Substitutions in a minibinder against a LysR family substrate-binding protein

The target is a LysR family substrate-binding domain-containing protein from Thermomonosporaceae.

Target sequence: MSAATRRTRRAAQTAPRLVVTAKPGVATDLLRRILDTYATQPDAPATEIVLSGFGEQATMVRDGRADLAIVGSPFDDKGLDVEPLLSEPRVAALPVRHELTHRTTLSCHDIADLPVPRCPTSSAAIYAYWSGRDIASARTEDGMDEASATGPTVYDSAQLLEAVALGQAVALIPRSLAQRNSRADIAYRPVQDASPYLLGIAWRAGIRSTPIARLVRTAIEITAAGSEGVPGRELSGV

Starting binder sequence: MKEKFKKKGKTYTVEVAEDGSAVRLYRDKKLLVKMSAESLGESQRRFFASENVRKQVMLWAIEMFENGELEELEEEEE

Computed backbone of the complex, before any changes:
Amino acid sequence: MSAATRRTRRAAQTAPRLVVTAKPGVATDLLRRILDTYATQPDAPATEIVLSGFGEQATMVRDGRADLAIVGSPFDDKGLDVEPLLSEPRVAALPVRHELTHRTTLSCHDIADLPVPRCPTSSAAIYAYWSGRDIASARTEDGMDEASATGPTVYDSAQLLEAVALGQAVALIPRSLAQRNSRADIAYRPVQDASPYLLGIAWRAGIRSTPIARLVRTAIEITAAGSEGVPGRELSGV
Amino acid sequence: MKEKFKKKGKTYTVEVAEDGSAVRLYRDKKLLVKMSAESLGESQRRFFASENVRKQVMLWAIEMFENGELEELEEEEE
């Protein structure tokens, strides 16, 4: 089937559809719940998910390949409107036989001198975040970050996990990614002082689209309901 | 944002700073755990303007503490 034929077939579908881009394996259950709920709303257009690699989500919205993106902070938000959705802790992904697997909990300092995966288009601030050096306690006494700068180049989470499994790097990743990727060759450990992974939904700034606004509202409502009423917490009288 | 919770009969307080600069956990007036992100960028700080995001940070920080995943700052006094 030619590309022209495929485009013609898509154009013959009578309803416009919204394209949502996201990275594989992060917030998949949330995205599914959002889109399922959205589909129940009157006159909601069809939606299509297009998976994308590291650093691609914001670009795809800016250039029109997607209508919305699920984005992880930090990212370049130029030209985008963004609504925060959720946060989660980050964990270390380690080669299963790495010496750090003997600990139950790590700190960013423990991984500061180790190779971490790189995406070539990342700014220094984004690289510092993904290597856990966005906090002061992770920095070495000499201020050098050369070991982290020498990590393997990767373009998506699957390549990242393979690099870890091969012993080429350790990685600081969202807990949800670890939960979806149980592997015999990777060990995961909590990192007690890692800054949170922050997830949002983004669309092109200034767009006035009722379908987009409703999808964003649905996402906010679903994530707000998930954090309602801090469960089981007792308040002590003072 | 502050909340109190109990673990094994002791009462703790968790605090999430509104700008996302810190999460603190303490018992009475004693700081036990501090998680800081001093280099947060503008986009990250904007996320912490969301009360929902701050509640979620508080919830999983409590969960990590309850699961023994956070080591306390203070050494045992002898």

Every structure and outcome here comes from computational prediction, with nothing measured at the bench.

The first step makes three substitutions in the binder, I62->D, L70->Y and E71->S. I62, on the second helix, grazes target R233. In the following loop, L70 rests against target Q192 and the backbone of E71 hydrogen-bonds to it. The variant ranks far worse than the starting design, which stays the baseline. No reliable pose emerges, so the cause cannot be traced.

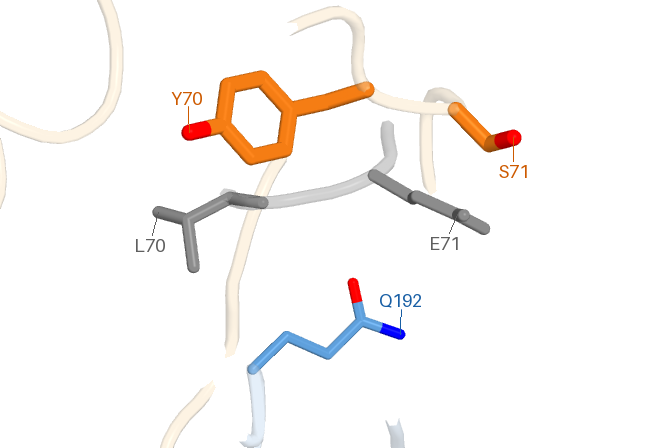
L70->Y and E71->S overlaid on the baseline pose near target Q192, with old side chains gray, new ones orange and target residues blue. Each close-up shows one of several predicted models, with close polar atoms joined by dashes; the description keeps to bonds found in a majority of the models.

L59->F and E66->M alter the second helix, where L59 lies against target S227 and V230, and E66 forms a salt bridge with target R233. The ranking is essentially unchanged, and the baseline stands. F59 keeps V230 while M66 has no lasting contact, suggesting that this salt bridge is dispensable.

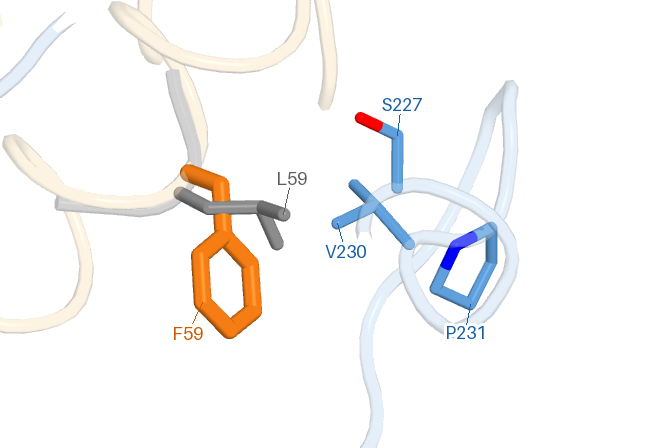
L59->F with target S227, V230 and P231.

Next come K2->S, Q44->G and Q56->R. K2 has no stable target contact. Q44, on the first helix, touches target P74 and L198. Q56, on the second, sits against target L86 and hydrogen-bonds to the backbone of L85 and S87. This combination ranks worse and is dropped. G44 gives up most of the packing, and R56 trades both bonds for one to the target's T223 backbone. Either loss could matter, as could glycine's tendency to loosen helices.

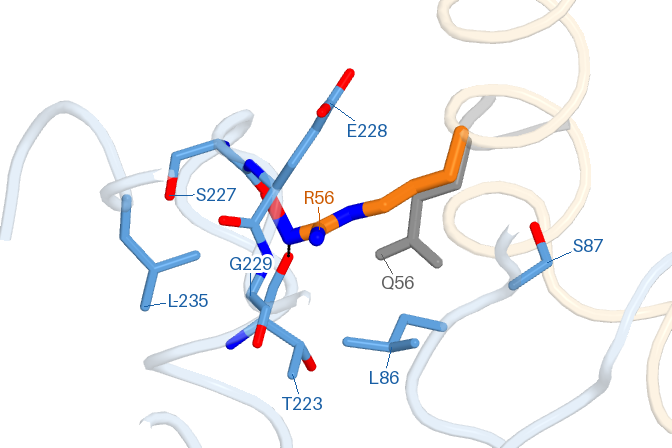
Q56->R with target L86, S87, T223 and S227.

Another step combines A37->K, F48->Y and W60->L. Loop residue A37 skims target D134, I135 and S195, and F48 meets target P196 and L198. W60 covers target E88, P89 and P196 and hydrogen-bonds to S87. The result ranks far worse and is discarded. K37 gains packing and Y48 keeps its partners, but L60 retains only P89. Losing the broad indole ring and its hydrogen bond is the likeliest cause.

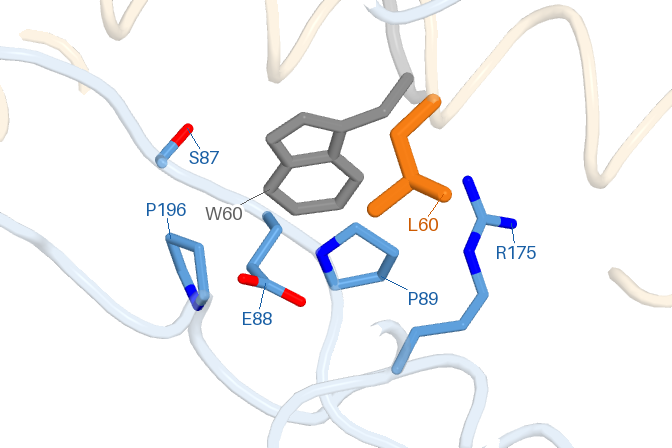
W60->L with target S87, E88, P89 and P196.

Q44->P is then paired with Q56->R, replacing the glutamines that face target P74 and L198 and the target's L85–S87 strand. The pair ranks far worse, leaving the baseline in place. There is no dependable pose to inspect, though proline may disrupt the first helix while arginine forfeits the strand bonds.

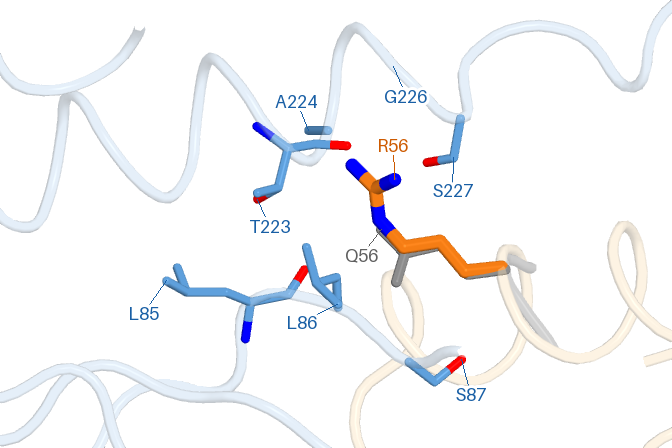
Q56->R overlaid on the baseline pose near target L85, L86 and S87.

F47->L and Q56->T follow. F47 projects from the first helix into a pocket of target S73, F75, V82, P84, L198, L199 and G200, while Q56 bonds to the target strand. The design ranks worse and is not kept. The pose shifts, L47 reaches only V82, P84 and L198, and T56 bonds to S87 but not L85. Threonine may be too short to span both sites.

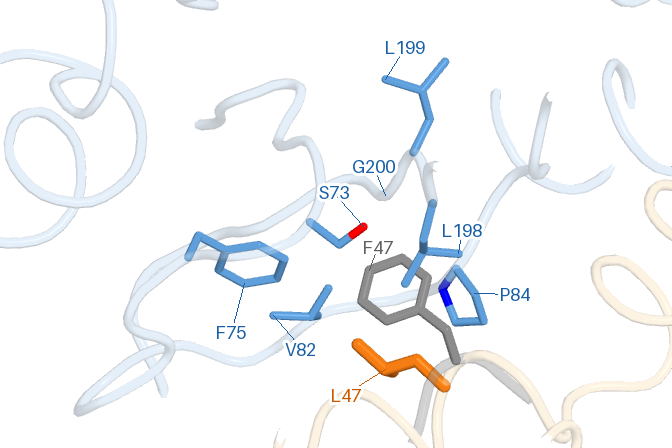
F47->L with target F75, V82, P84 and L198.

F47->L is also tried with F48->Y, changing the pocket residue and its neighbor over target P196 and L198. This variant ranks level with the baseline, which is retained. L47 again makes fewer contacts, and Y48 keeps only L198. The pocket apparently accepts a smaller hydrophobic group, which points toward Q56->T in the previous step.

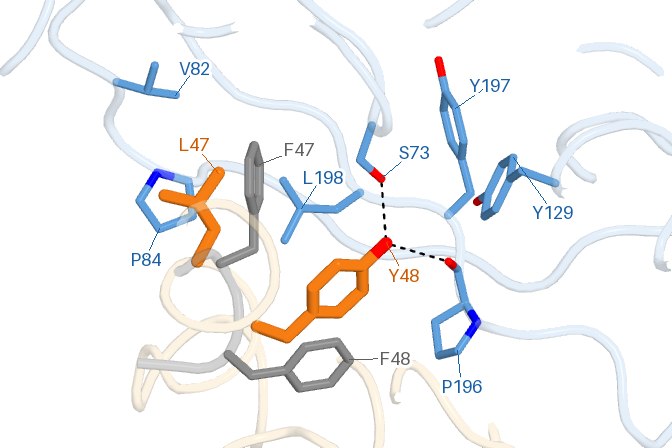
F47->L and F48->Y with target V82, P84, P196 and L198.

The next step joins A37->V, F47->L and I62->D, altering the pocket residue and two light contacts, A37 near target S195 and I62 near target R233. It ranks worse and is set aside. The binder shifts, V37 only brushes S195, and D62 finds no steady partner. Both designs containing D62 lose ground, perhaps because aspartate suits this helix poorly, but it is never tested alone.

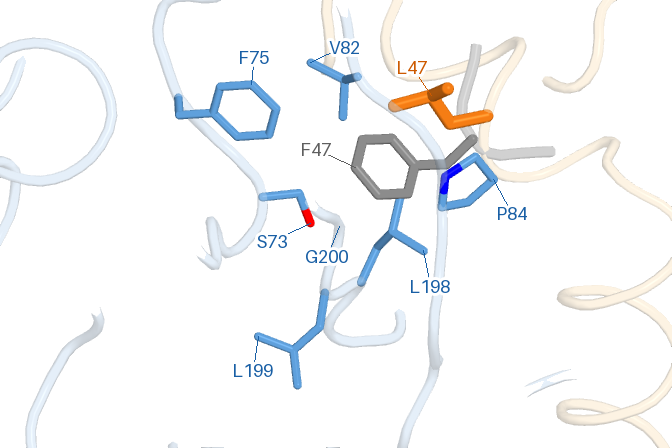
F47->L with target S73, F75, V82, P84 and L198.

E3->W and F47->Y change a first-strand residue with no stable contact and the phenylalanine in the pocket. The ranking holds steady, so the baseline remains. W3 reaches target L235, and Y47 keeps most pocket contacts but loses target F75 and V82. A hydroxyl seems tolerable here, and the added contact brings no evident gain.

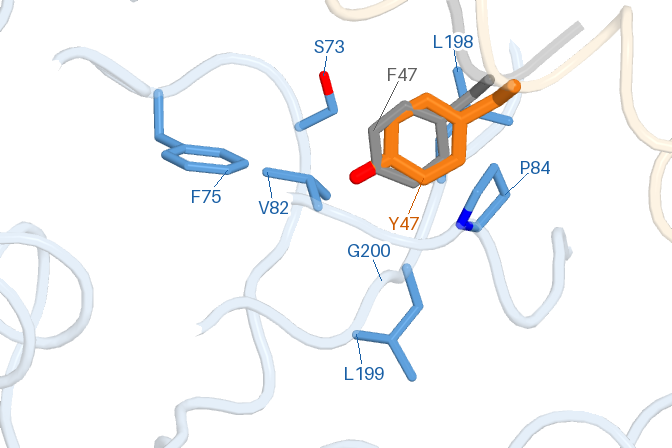
F47->Y with target S73, P84, L198 and G200.

A37->L, V53->I and E71->I come together. A37 skims the target near S195, V53 on the second helix touches target L86, and E71 bonds through its backbone to target Q192. The variant ranks better and becomes the baseline, carrying all three forward. L37 lies against target S195 and P196, I53 spans target P84 and L86, and I71 adds packing to its backbone bond. Slightly broader nonpolar contact plausibly explains the gain, though the credit cannot be divided.

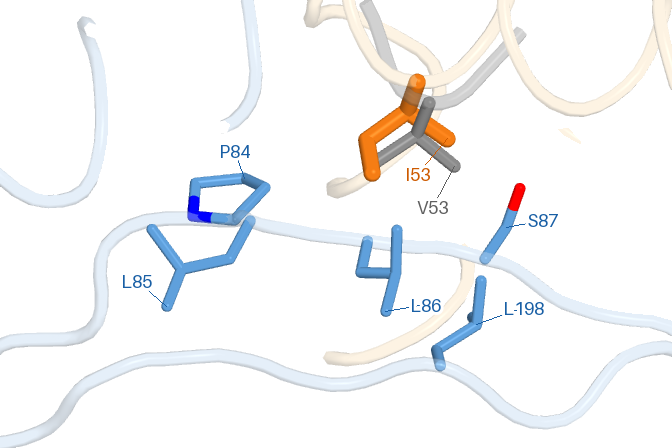
V53->I with target P84 and L86.

Q44->I and I71->Y are tested next. Q44 now touches target S73, F75 and L198 and bonds to the F75 backbone, while I71 holds target Q192. The pair ranks worse and is dropped. I44 keeps only L198, and binder F47 loses F75, although Y71 adds contacts with target T105. The tyrosine's new grip may come at the expense of the fit around the pocket.

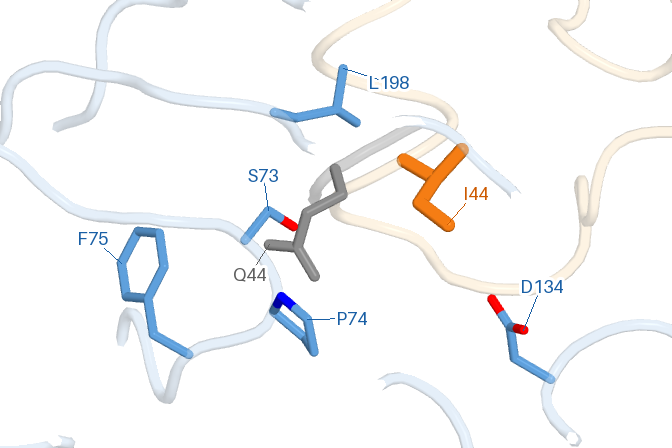
Q44->I with target S73, F75 and L198.

F47->Y, N52->W and Q56->M alter the pocket residue and two polar residues of the second helix. N52 touches target A224 and hydrogen-bonds to T223, S227 and the L85 backbone, and Q56 bonds to the same strand. This design ranks far worse and is discarded. No credible pose is found. Since Y47 was tolerated earlier, bulk at 52 or lost hydrogen bonds at 52 and 56 are the stronger suspects.

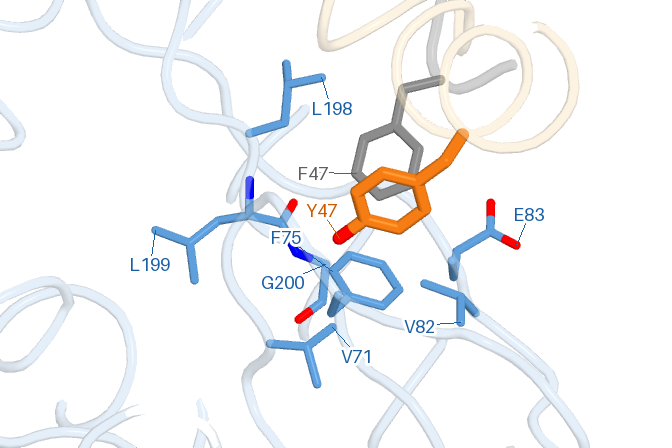
F47->Y overlaid on the baseline pose near target F75, V82 and L198.

I53->Y and W60->K replace the residues covering target P84 and L86 and target S87–P89 and P196. The variant ranks far worse, and the baseline stays. Without a trustworthy pose, one can only infer that tyrosine may crowd its site and that lysine cannot replace a flat ring.

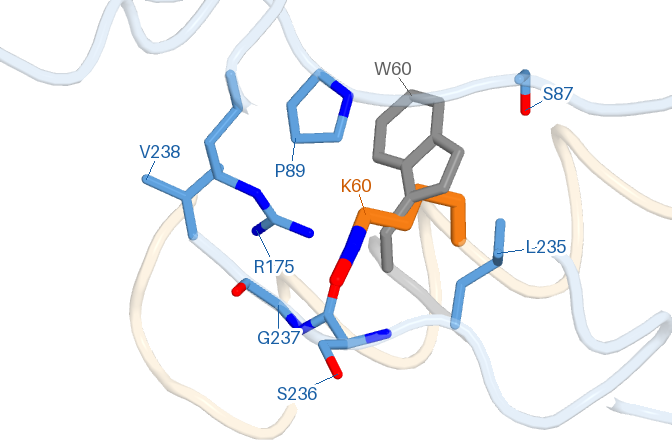
W60->K with target S87, P89 and R175.

Q44->I returns with E3->F. Q44 bonds to the target's F75 backbone, and E3 grazes target P231. The ranking hardly moves, and neither substitution is kept. F3 makes no lasting contact, while I44 nestles against target S73, P74, F75 and L198. Packing can apparently replace the hydrogen bond, so I44 alone is unlikely to explain the setback seen with Y71.

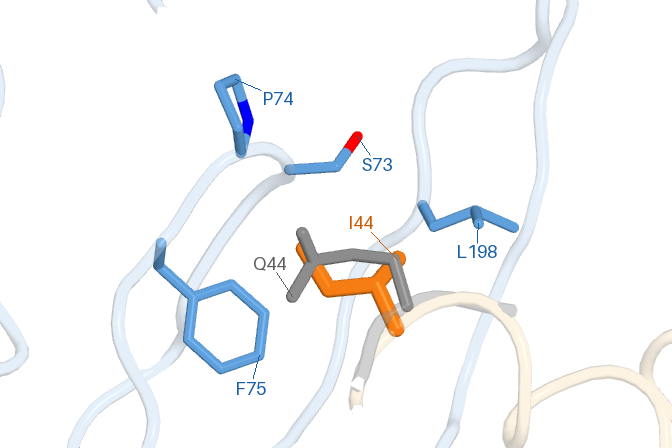
Q44->I with target S73, P74, F75 and L198.

S39->G and L70->V shorten two loop residues. S39 touches and hydrogen-bonds to target D134, and L70 leans on target Q192. The design ranks better, and both substitutions enter the baseline. Each new residue barely reaches its old partner, but binder V33 gains target Q192 and D193, and binder M35 gains D193. Smaller residues may let this strand settle closer, although similar contacts arose in the previous step without benefit.

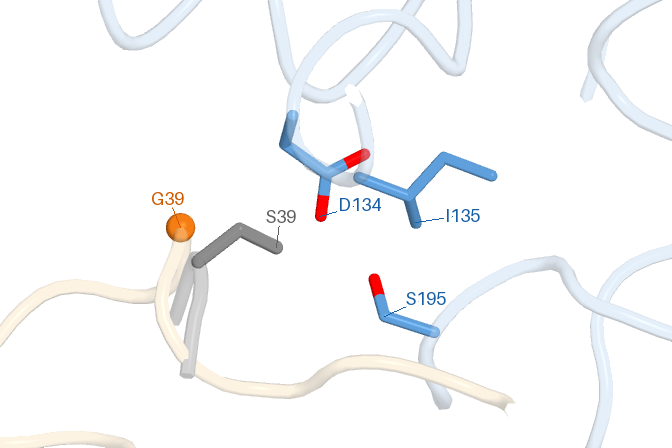
S39->G with target D134, I135 and S195.

E3->K and W60->Q change a residue without steady contacts and the tryptophan that bonds to target S87 and covers E88, P89 and P196. The variant ranks worse and is not adopted. K3 stays clear of the target. Q60 preserves the S87 bonds and touches E88 and P89 but misses P196, suggesting that the ring's breadth matters beyond its hydrogen bonding.

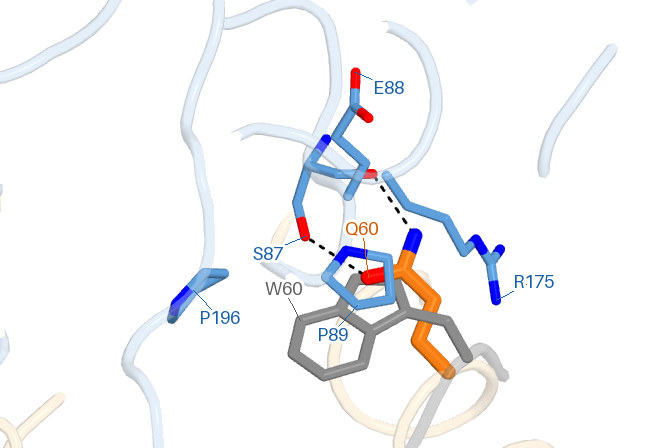
W60->Q with target S87, E88, P89 and P196.

M35->Q, N52->L and E69->W form the next step. M35, on the fourth strand, lies along target D193–P196, N52 touches target A224, and the E69 backbone bonds to target T105. The combination ranks worse and is dropped. L52 and W69 add packing, while Q35 bonds to the target's Q192 backbone but loses S195 and P196. The polar amide may cover this loop less well than methionine does.

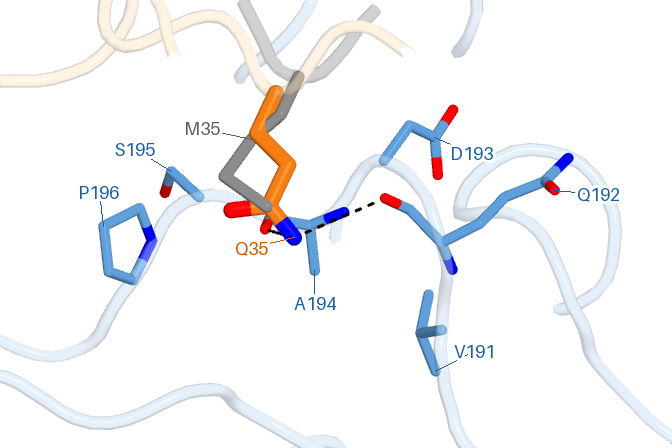
M35->Q with target Q192, D193, A194, S195 and P196.

The best design carries A37->L, S39->G, V53->I, L70->V and E71->I. It ranks far better than the start, with a confidently predicted interface.

Final binder sequence: MKEKFKKKGKTYTVEVAEDGSAVRLYRDKKLLVKMSLEGLGESQRRFFASENIRKQVMLWAIEMFENGEVIELEEEEE

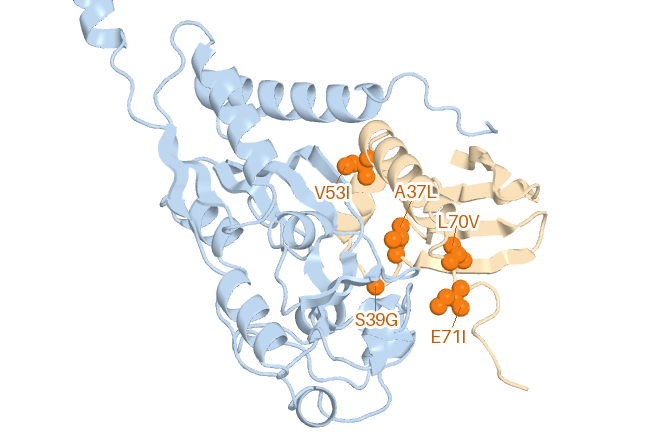
The final complex, with the target pale blue, the binder pale orange and the substituted side chains as orange spheres.

The predictions favor a binder whose second helix follows the target's P84–P89 stretch, with a medium branched side chain at 53, glutamine at 56 to bond to the strand backbone, and tryptophan at 60 to reach both S87 and P196. On the first helix, binder position 47 suits a hydrophobic group for the pocket around target V82, P84 and L198. Phenylalanine fills it most fully, with leucine or tyrosine tolerated, and position 44 can take glutamine or isoleucine. Methionine at 35 and leucine at 37 cover the target's D193–P196 loop, and the favored binder loops have glycine at 39, valine at 70 and isoleucine at 71.

Binder R46 and E63 keep salt bridges to target D77 and R175, though their value is untested. The predictions discourage replacing Q56 or W60, and cast doubt on glycine or proline at 44, aspartate at 62, and large aromatics at 52, 53, 70 or 71. Each of these cautions rests on substitutions made in combination.